Biochemist: What is the target, and where does the binder sit?

Structural biologist: It is a Haloarculaceae protein containing a phage integrase N-terminal SAM-like domain. The site is a largely acidic patch of helices and loops.

Biochemist: The target sequence is: MDLDDRLSEYEAILKYFDEKESSLSDDVLELNQRVLRFFFIEAFPDLSPKETTTEHVRDFLSQLDERDLKHSSKRRYLEVLSAFFSYSLRDEDIGAISFNPPGIVLKTYPRKPESEQ

The starting nanobody, numbered sequentially, is: DVQLVESGGGLVQAGGSLRLSCAASGFTFSKYSMYWGRQAPGKGREWVSGITATGSYAAYASSVKGRFTISRDNAKNTLYLQMNNLKPEDTALYYCVKTNGSGGGRLRDVSYFDYWGQGTQVTVSS

The two are predicted to dock like this:
Amino acid sequence: MDLDDRLSEYEAILKYFDEKESSLSDDVLELNQRVLRFFFIEAFPDLSPKETTTEHVRDFLSQLDERDLKHSSKRRYLEVLSAFFSYSLRDEDIGAISFNPPGIVLKTYPRKPESEQ
Amino acid sequence: DVQLVESGGGLVQAGGSLRLSCAASGFTFSKYSMYWGRQAPGKGREWVSGITATGSYAAYASSVKGRFTISRDNAKNTLYLQMNNLKPEDTALYYCVKTNGSGGGRLRDVSYFDYWGQGTQVTVSS
């Protein structure tokens, strides 16, 4: 699977895909690349994983609303981001990532849209 | 202690090729991503290329993409940089580089790199 050149300039992203290549299907790997590209290339260019805050993640969700993504798709995007940060937080070689902002946001993100609760 | 020893530099005419090697010791080489950096005369250090622990993914600075190829041999604890179509602006001291945790920043930010070898000089004449 070819990784986007812009994503490959981030150490944490290179390492994440190197780790996940043997355990995830090609379709899931493509989803992961798409989500990380939206976040780190399109929504917040030049934002590093260590600088990411819960406000960035909430802003990201608002940007996805402008693209008319369904609630389930937004939740899936959060799950991908959370998996990336969970990996990065535990990797000693990356370092300096101390918490998982998308994981925090996901904990309070309803499984159903607010209109159906 | 981490030791990184570069070799393979030299004087070459523009359009030529060189292959750099880096012998690594003092850590489990196959568990870490590895990088090449360089420093041109009177300039700051810059990132050149990186390769993941397994060698499955590589990244390049835009100034060298398509001309340089990074590779590794984990059985020999050796990192390589094949440099083709060399240009005078490639003249620099080339370093084998390892991080010890950068916070996942962009590879262009060389403050990110903790261990630099002694360097091997590459000089490209016009």

Structural biologist: All structures and effects here are computed, with no experimental confirmation. Each round mutates the best design so far, the parent.

Biochemist: In which direction does T54R push predicted binding?

Structural biologist: Nowhere much, so the parent stays. In the binder's CDR2, Thr54 hydrogen-bonds to target Asp18. Arginine keeps contact there and adds a salt bridge to Glu19, without evident benefit.

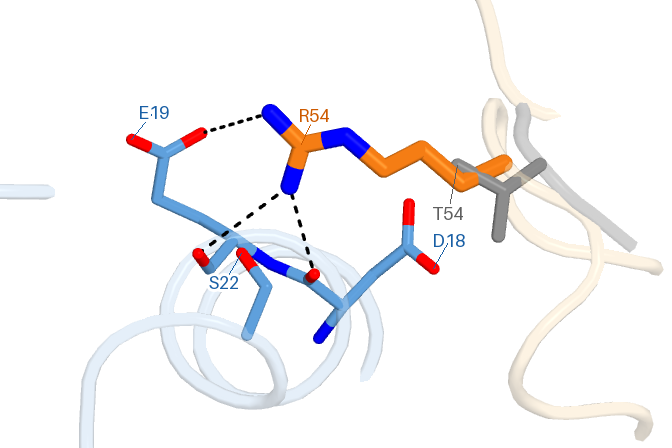
T54R near Asp18, Glu19 and Ser22, with the old side chain gray, the new one orange and target residues blue. Throughout, dashed lines are the polar contacts of just the one model drawn; a bond that most other predictions lack is treated as absent in the text.

Biochemist: Describe the change in predicted affinity from S56I.

Structural biologist: It rises, and the mutation is kept. Ser56 in CDR2 only grazes target Asp18 and Glu21. Isoleucine rests against Glu21, probably using that side chain's nonpolar stem, while binder Tyr57 gains a hydrogen bond to it.

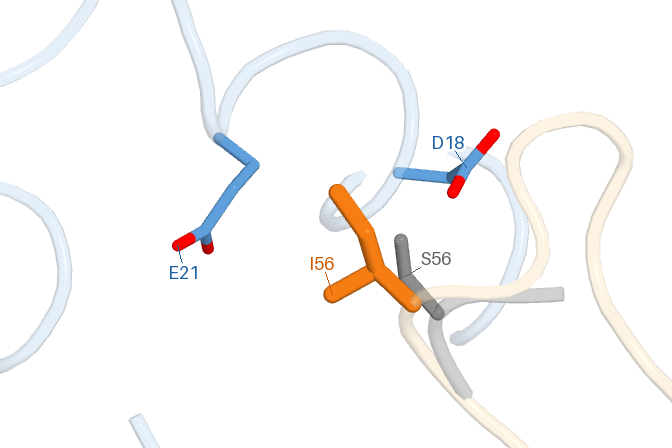
S56I with target Asp18 and Glu21.

Biochemist: Is S33F with Y35R bad news for predicted binding?

Structural biologist: No, good news, and both carry forward. In CDR1, Ser33 hardly reaches target Lys15, whereas phenylalanine lies against Glu11 and Leu14. Arg35 replaces tyrosine's hydrogen bond to Glu11 with a salt bridge. Added packing and charge pairing could each help, but their shares are unknown.

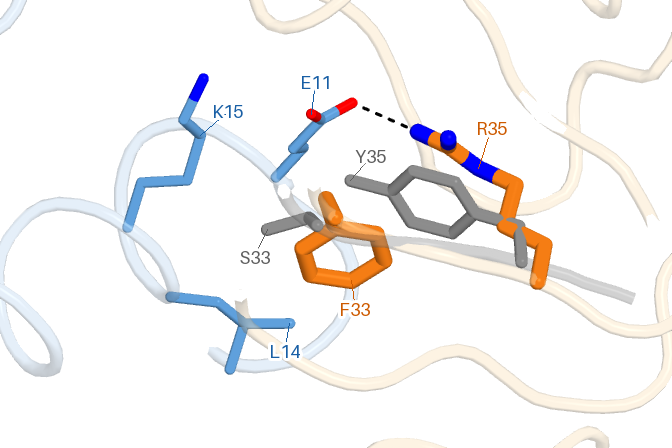
S33F and Y35R with target Glu11, Leu14 and Lys15.

Biochemist: Is T52R with R108G favourable or unfavourable for predicted binding?

Structural biologist: Strongly unfavourable, so both are dropped. In the parent, CDR2's Thr52 touches target Leu14 and hydrogen-bonds to Asp18, while CDR3's Arg108 pairs with Glu9. The mutant cannot be placed reliably, and either change could be responsible.

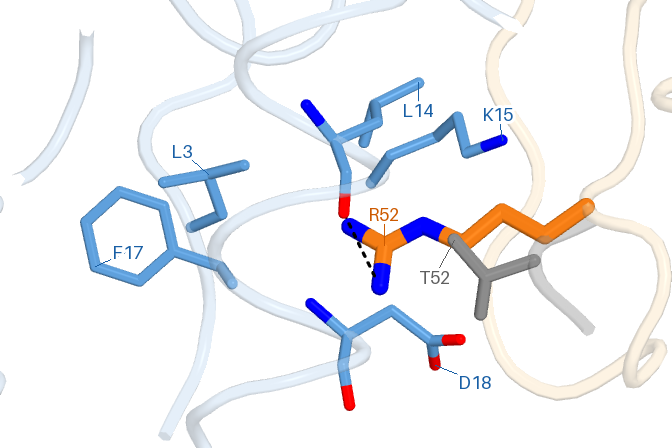
T52R near target Leu14, Lys15, Phe17 and Asp18.

Biochemist: Which way does Y112M move modelled binding?

Structural biologist: It stays about level, and the parent remains. Tyr112 in CDR3 just brushes target Lys50, and methionine makes no lasting contact, so there seems little to lose.

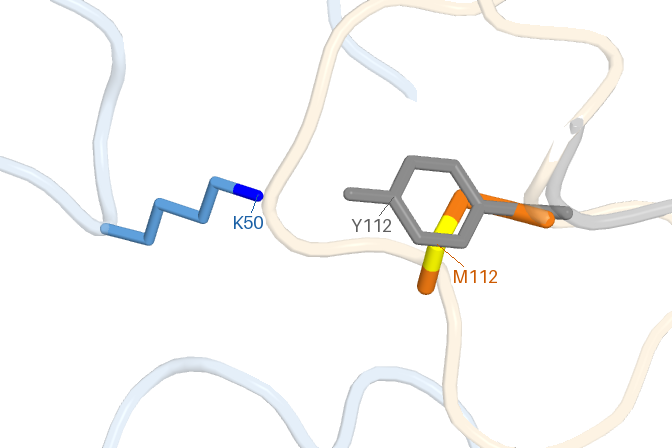
Y112M with target Lys50.

Biochemist: How does predicted affinity change with T52N?

Structural biologist: It falls sharply, and Thr52 stays. No dependable binding mode emerges. Threonine offers a hydroxyl for target Asp18 and a methyl suited to Leu14; asparagine, like arginine earlier, may fail to match that compact combination.

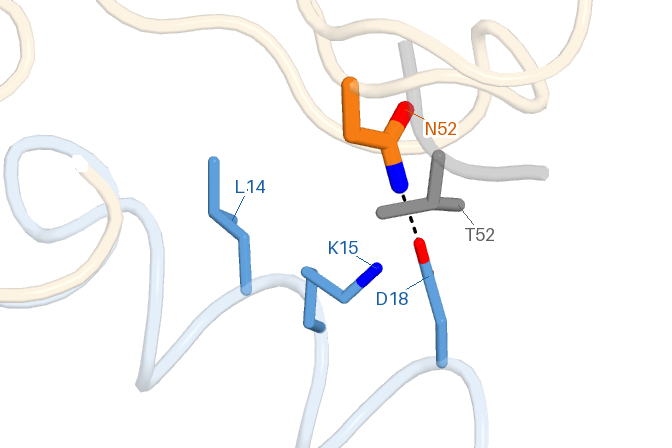
T52N with target Leu14, Lys15 and Asp18.

Biochemist: Does G55S spell trouble for predicted binding?

Structural biologist: Yes, it weakens, so glycine stays. Both residues only skim target Asp18, and small shifts elsewhere offer no clear explanation. Perhaps this CDR2 turn needs glycine's backbone freedom.

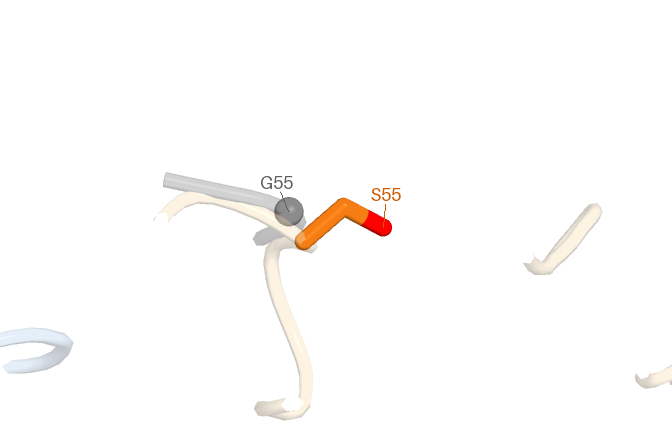
G55S, with no target residue close enough to draw.

Biochemist: State whether I56D is favourable for modelled binding.

Structural biologist: Unfavourable, and it is discarded. Aspartate still touches target Glu21, as isoleucine does, but brings negative charge close to both Glu21 and Asp18. Repulsion is the likely cost.

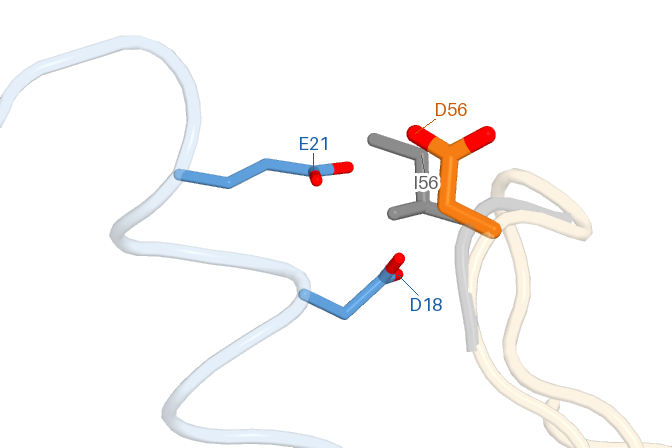
I56D with target Asp18 and Glu21.

Biochemist: Where do F33Y and I56E together push predicted binding?

Structural biologist: Steeply downward, so neither is kept. The parent's Phe33 lies against target Glu11 and Leu14, and Ile56 against Glu21; the mutant's placement is uncertain. Glutamate may repeat aspartate's repulsion, and tyrosine's hydroxyl may fit poorly, but the two cannot be separated.

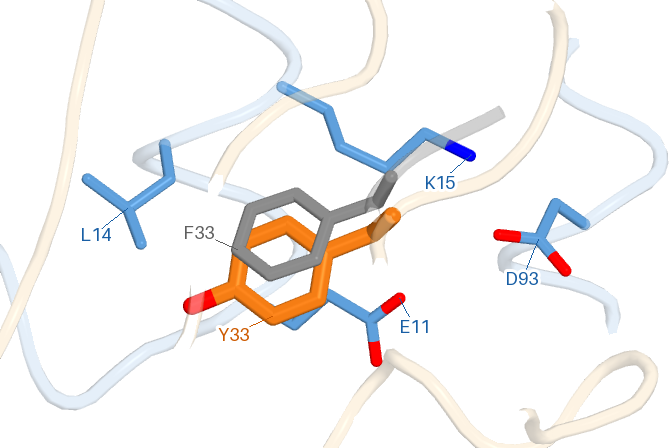
F33Y with target Glu11, Leu14, Lys15 and Asp93.

Biochemist: Describe what Y112S does to predicted affinity.

Structural biologist: It holds roughly steady, leaving the parent unchanged. Serine, like methionine, gives up the faint contact with target Lys50, suggesting that this position contributes little.

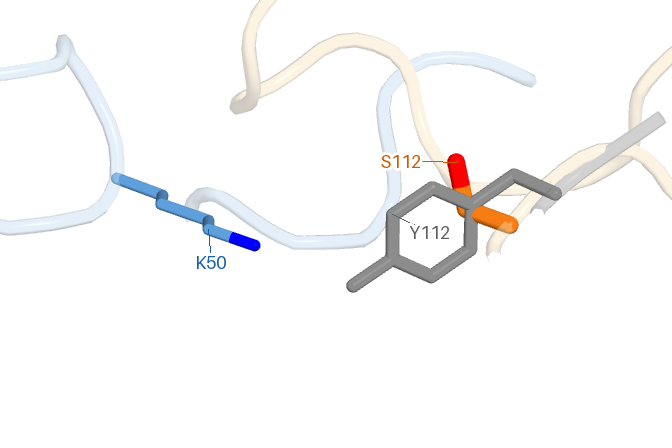
Y112S with target Lys50.

Biochemist: Is Y57K bad news for modelled binding?

Structural biologist: Yes, and Tyr57 stays. Its ring covers target Leu3, Phe17 and Asp18, and it hydrogen-bonds to Glu21. Lysine forms a salt bridge to Glu21 and reaches Leu14, but loses Leu3, while binder Ile56 loses its contact with Glu21. A broad ring apparently suits this partly hydrophobic patch better.

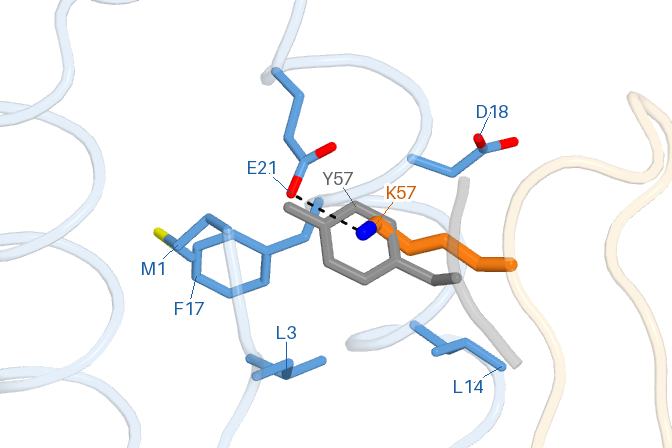
Y57K near target Leu3, Leu14, Phe17, Asp18 and Glu21.

Biochemist: Is G104Y favourable or unfavourable for predicted binding?

Structural biologist: Unfavourable, so it is dropped. Gly104 in CDR3 lies lightly along target Ser48 to Lys50, Ile94 and Ala96. Tyrosine presses against Lys50 and Ala96, but binder Tyr32 loses its packing with Asp93, and Gly101 its hydrogen bonds there. The bulk may displace the loop.

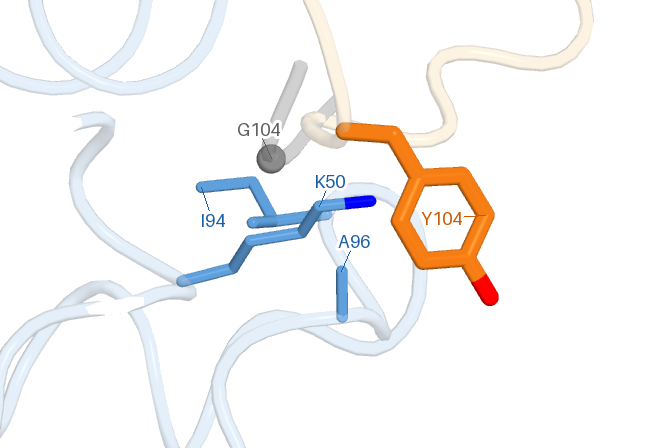
G104Y with target Lys50, Ile94 and Ala96.

Biochemist: In which direction does Y57D send predicted binding?

Structural biologist: Far downward, with no trustworthy placement, so the parent stands. Aspartate removes the ring from target Leu3 and Phe17 and would put negative charge near Asp18 and Glu21, which may be why it fares worse than lysine.

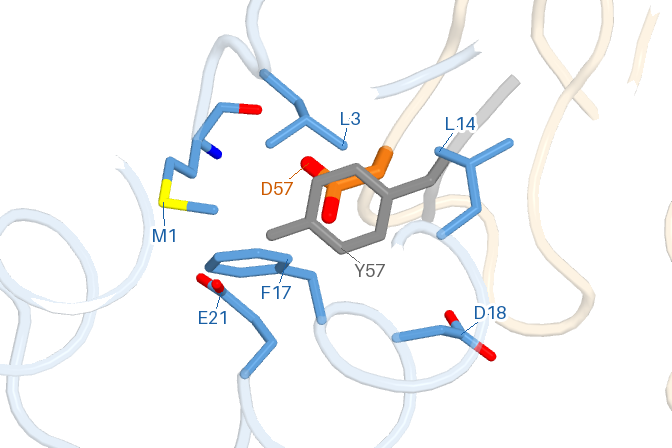
Y57D near target Leu3, Phe17, Asp18 and Glu21.

Biochemist: What happens to predicted affinity with A53P?

Structural biologist: It rises, and proline joins the parent. Ala53 in CDR2 scarcely meets target Asp18, whereas proline nestles against Lys15. Binder Phe33 also reaches Lys15, and Tyr57 reaches Leu14. Closer packing, perhaps with a stiffer loop, seems to outweigh losses that include framework Lys65's salt bridge to target Asp5.

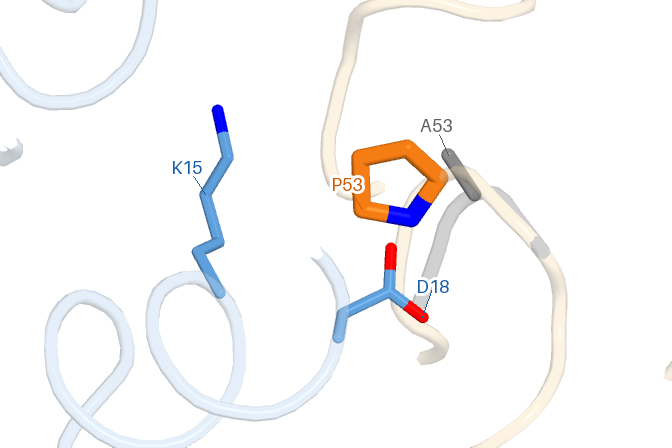
A53P with target Lys15 and Asp18.

Biochemist: Are Y32H, G103M and R108P together bad news for predicted binding?

Structural biologist: No, it improves, and all three are kept. In CDR1, Tyr32 leans on target Asp93, whereas histidine hydrogen-bonds to both Glu92 and Asp93. In CDR3, Gly103 makes only backbone bonds; methionine keeps the one to Ile94 and adds packing with Glu11, Lys15, Asp93 and Ile94. Pro108 trades arginine's Glu9 salt bridge for contact with Glu11. No single mutation can take the credit.

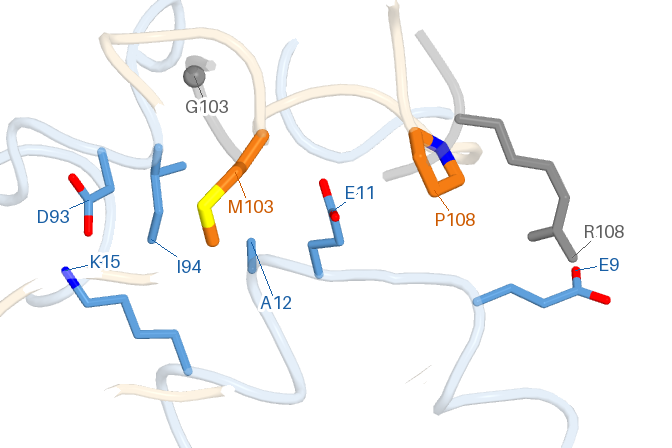
G103M and R108P near target Glu9, Glu11, Lys15, Asp93 and Ile94, with the old binder laid onto the new pose.

Biochemist: Which design is best overall?

Structural biologist: The one carrying Y32H, S33F, Y35R, A53P, S56I, G103M and R108P. It is predicted to bind far better than the start, with a confidently modelled interface.

Its sequence is: DVQLVESGGGLVQAGGSLRLSCAASGFTFSKHFMRWGRQAPGKGREWVSGITPTGIYAAYASSVKGRFTISRDNAKNTLYLQMNNLKPEDTALYYCVKTNGSMGGRLPDVSYFDYWGQGTQVTVSS

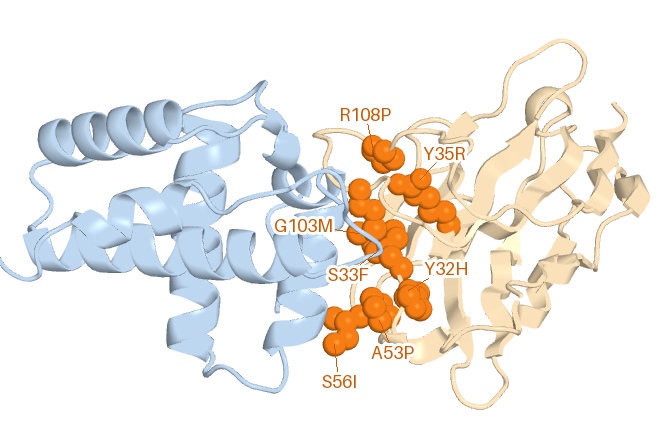
The final complex, with the target pale blue, the binder pale orange and side chains differing from the start as orange spheres.

Biochemist: What does this target want from a binder?

Structural biologist: The predictions favour close packing along the helix from target Glu11 to Glu21. Binder CDR2 does best with compact Thr52 hydrogen-bonding to Asp18, proline at 53, glycine at 55, nonpolar Ile56 and aromatic Tyr57. Phe33 and positively charged Arg35, favoured as a pair, meet target Glu11.

The target's Glu92 to Ile94 loop takes hydrogen bonds from binder His32 and the CDR3 backbone at 101 to 104. His32, Met103 and Pro108 are supported only as a set, and binder Arg106 pairs with target Glu9.

The predictions argue against acidic side chains at binder 56 or 57, larger replacements for Thr52, and bulk at 104. Position 112 looks tolerant, and an extra salt bridge from 54 or 57 brings no predicted gain, even on this acidic surface.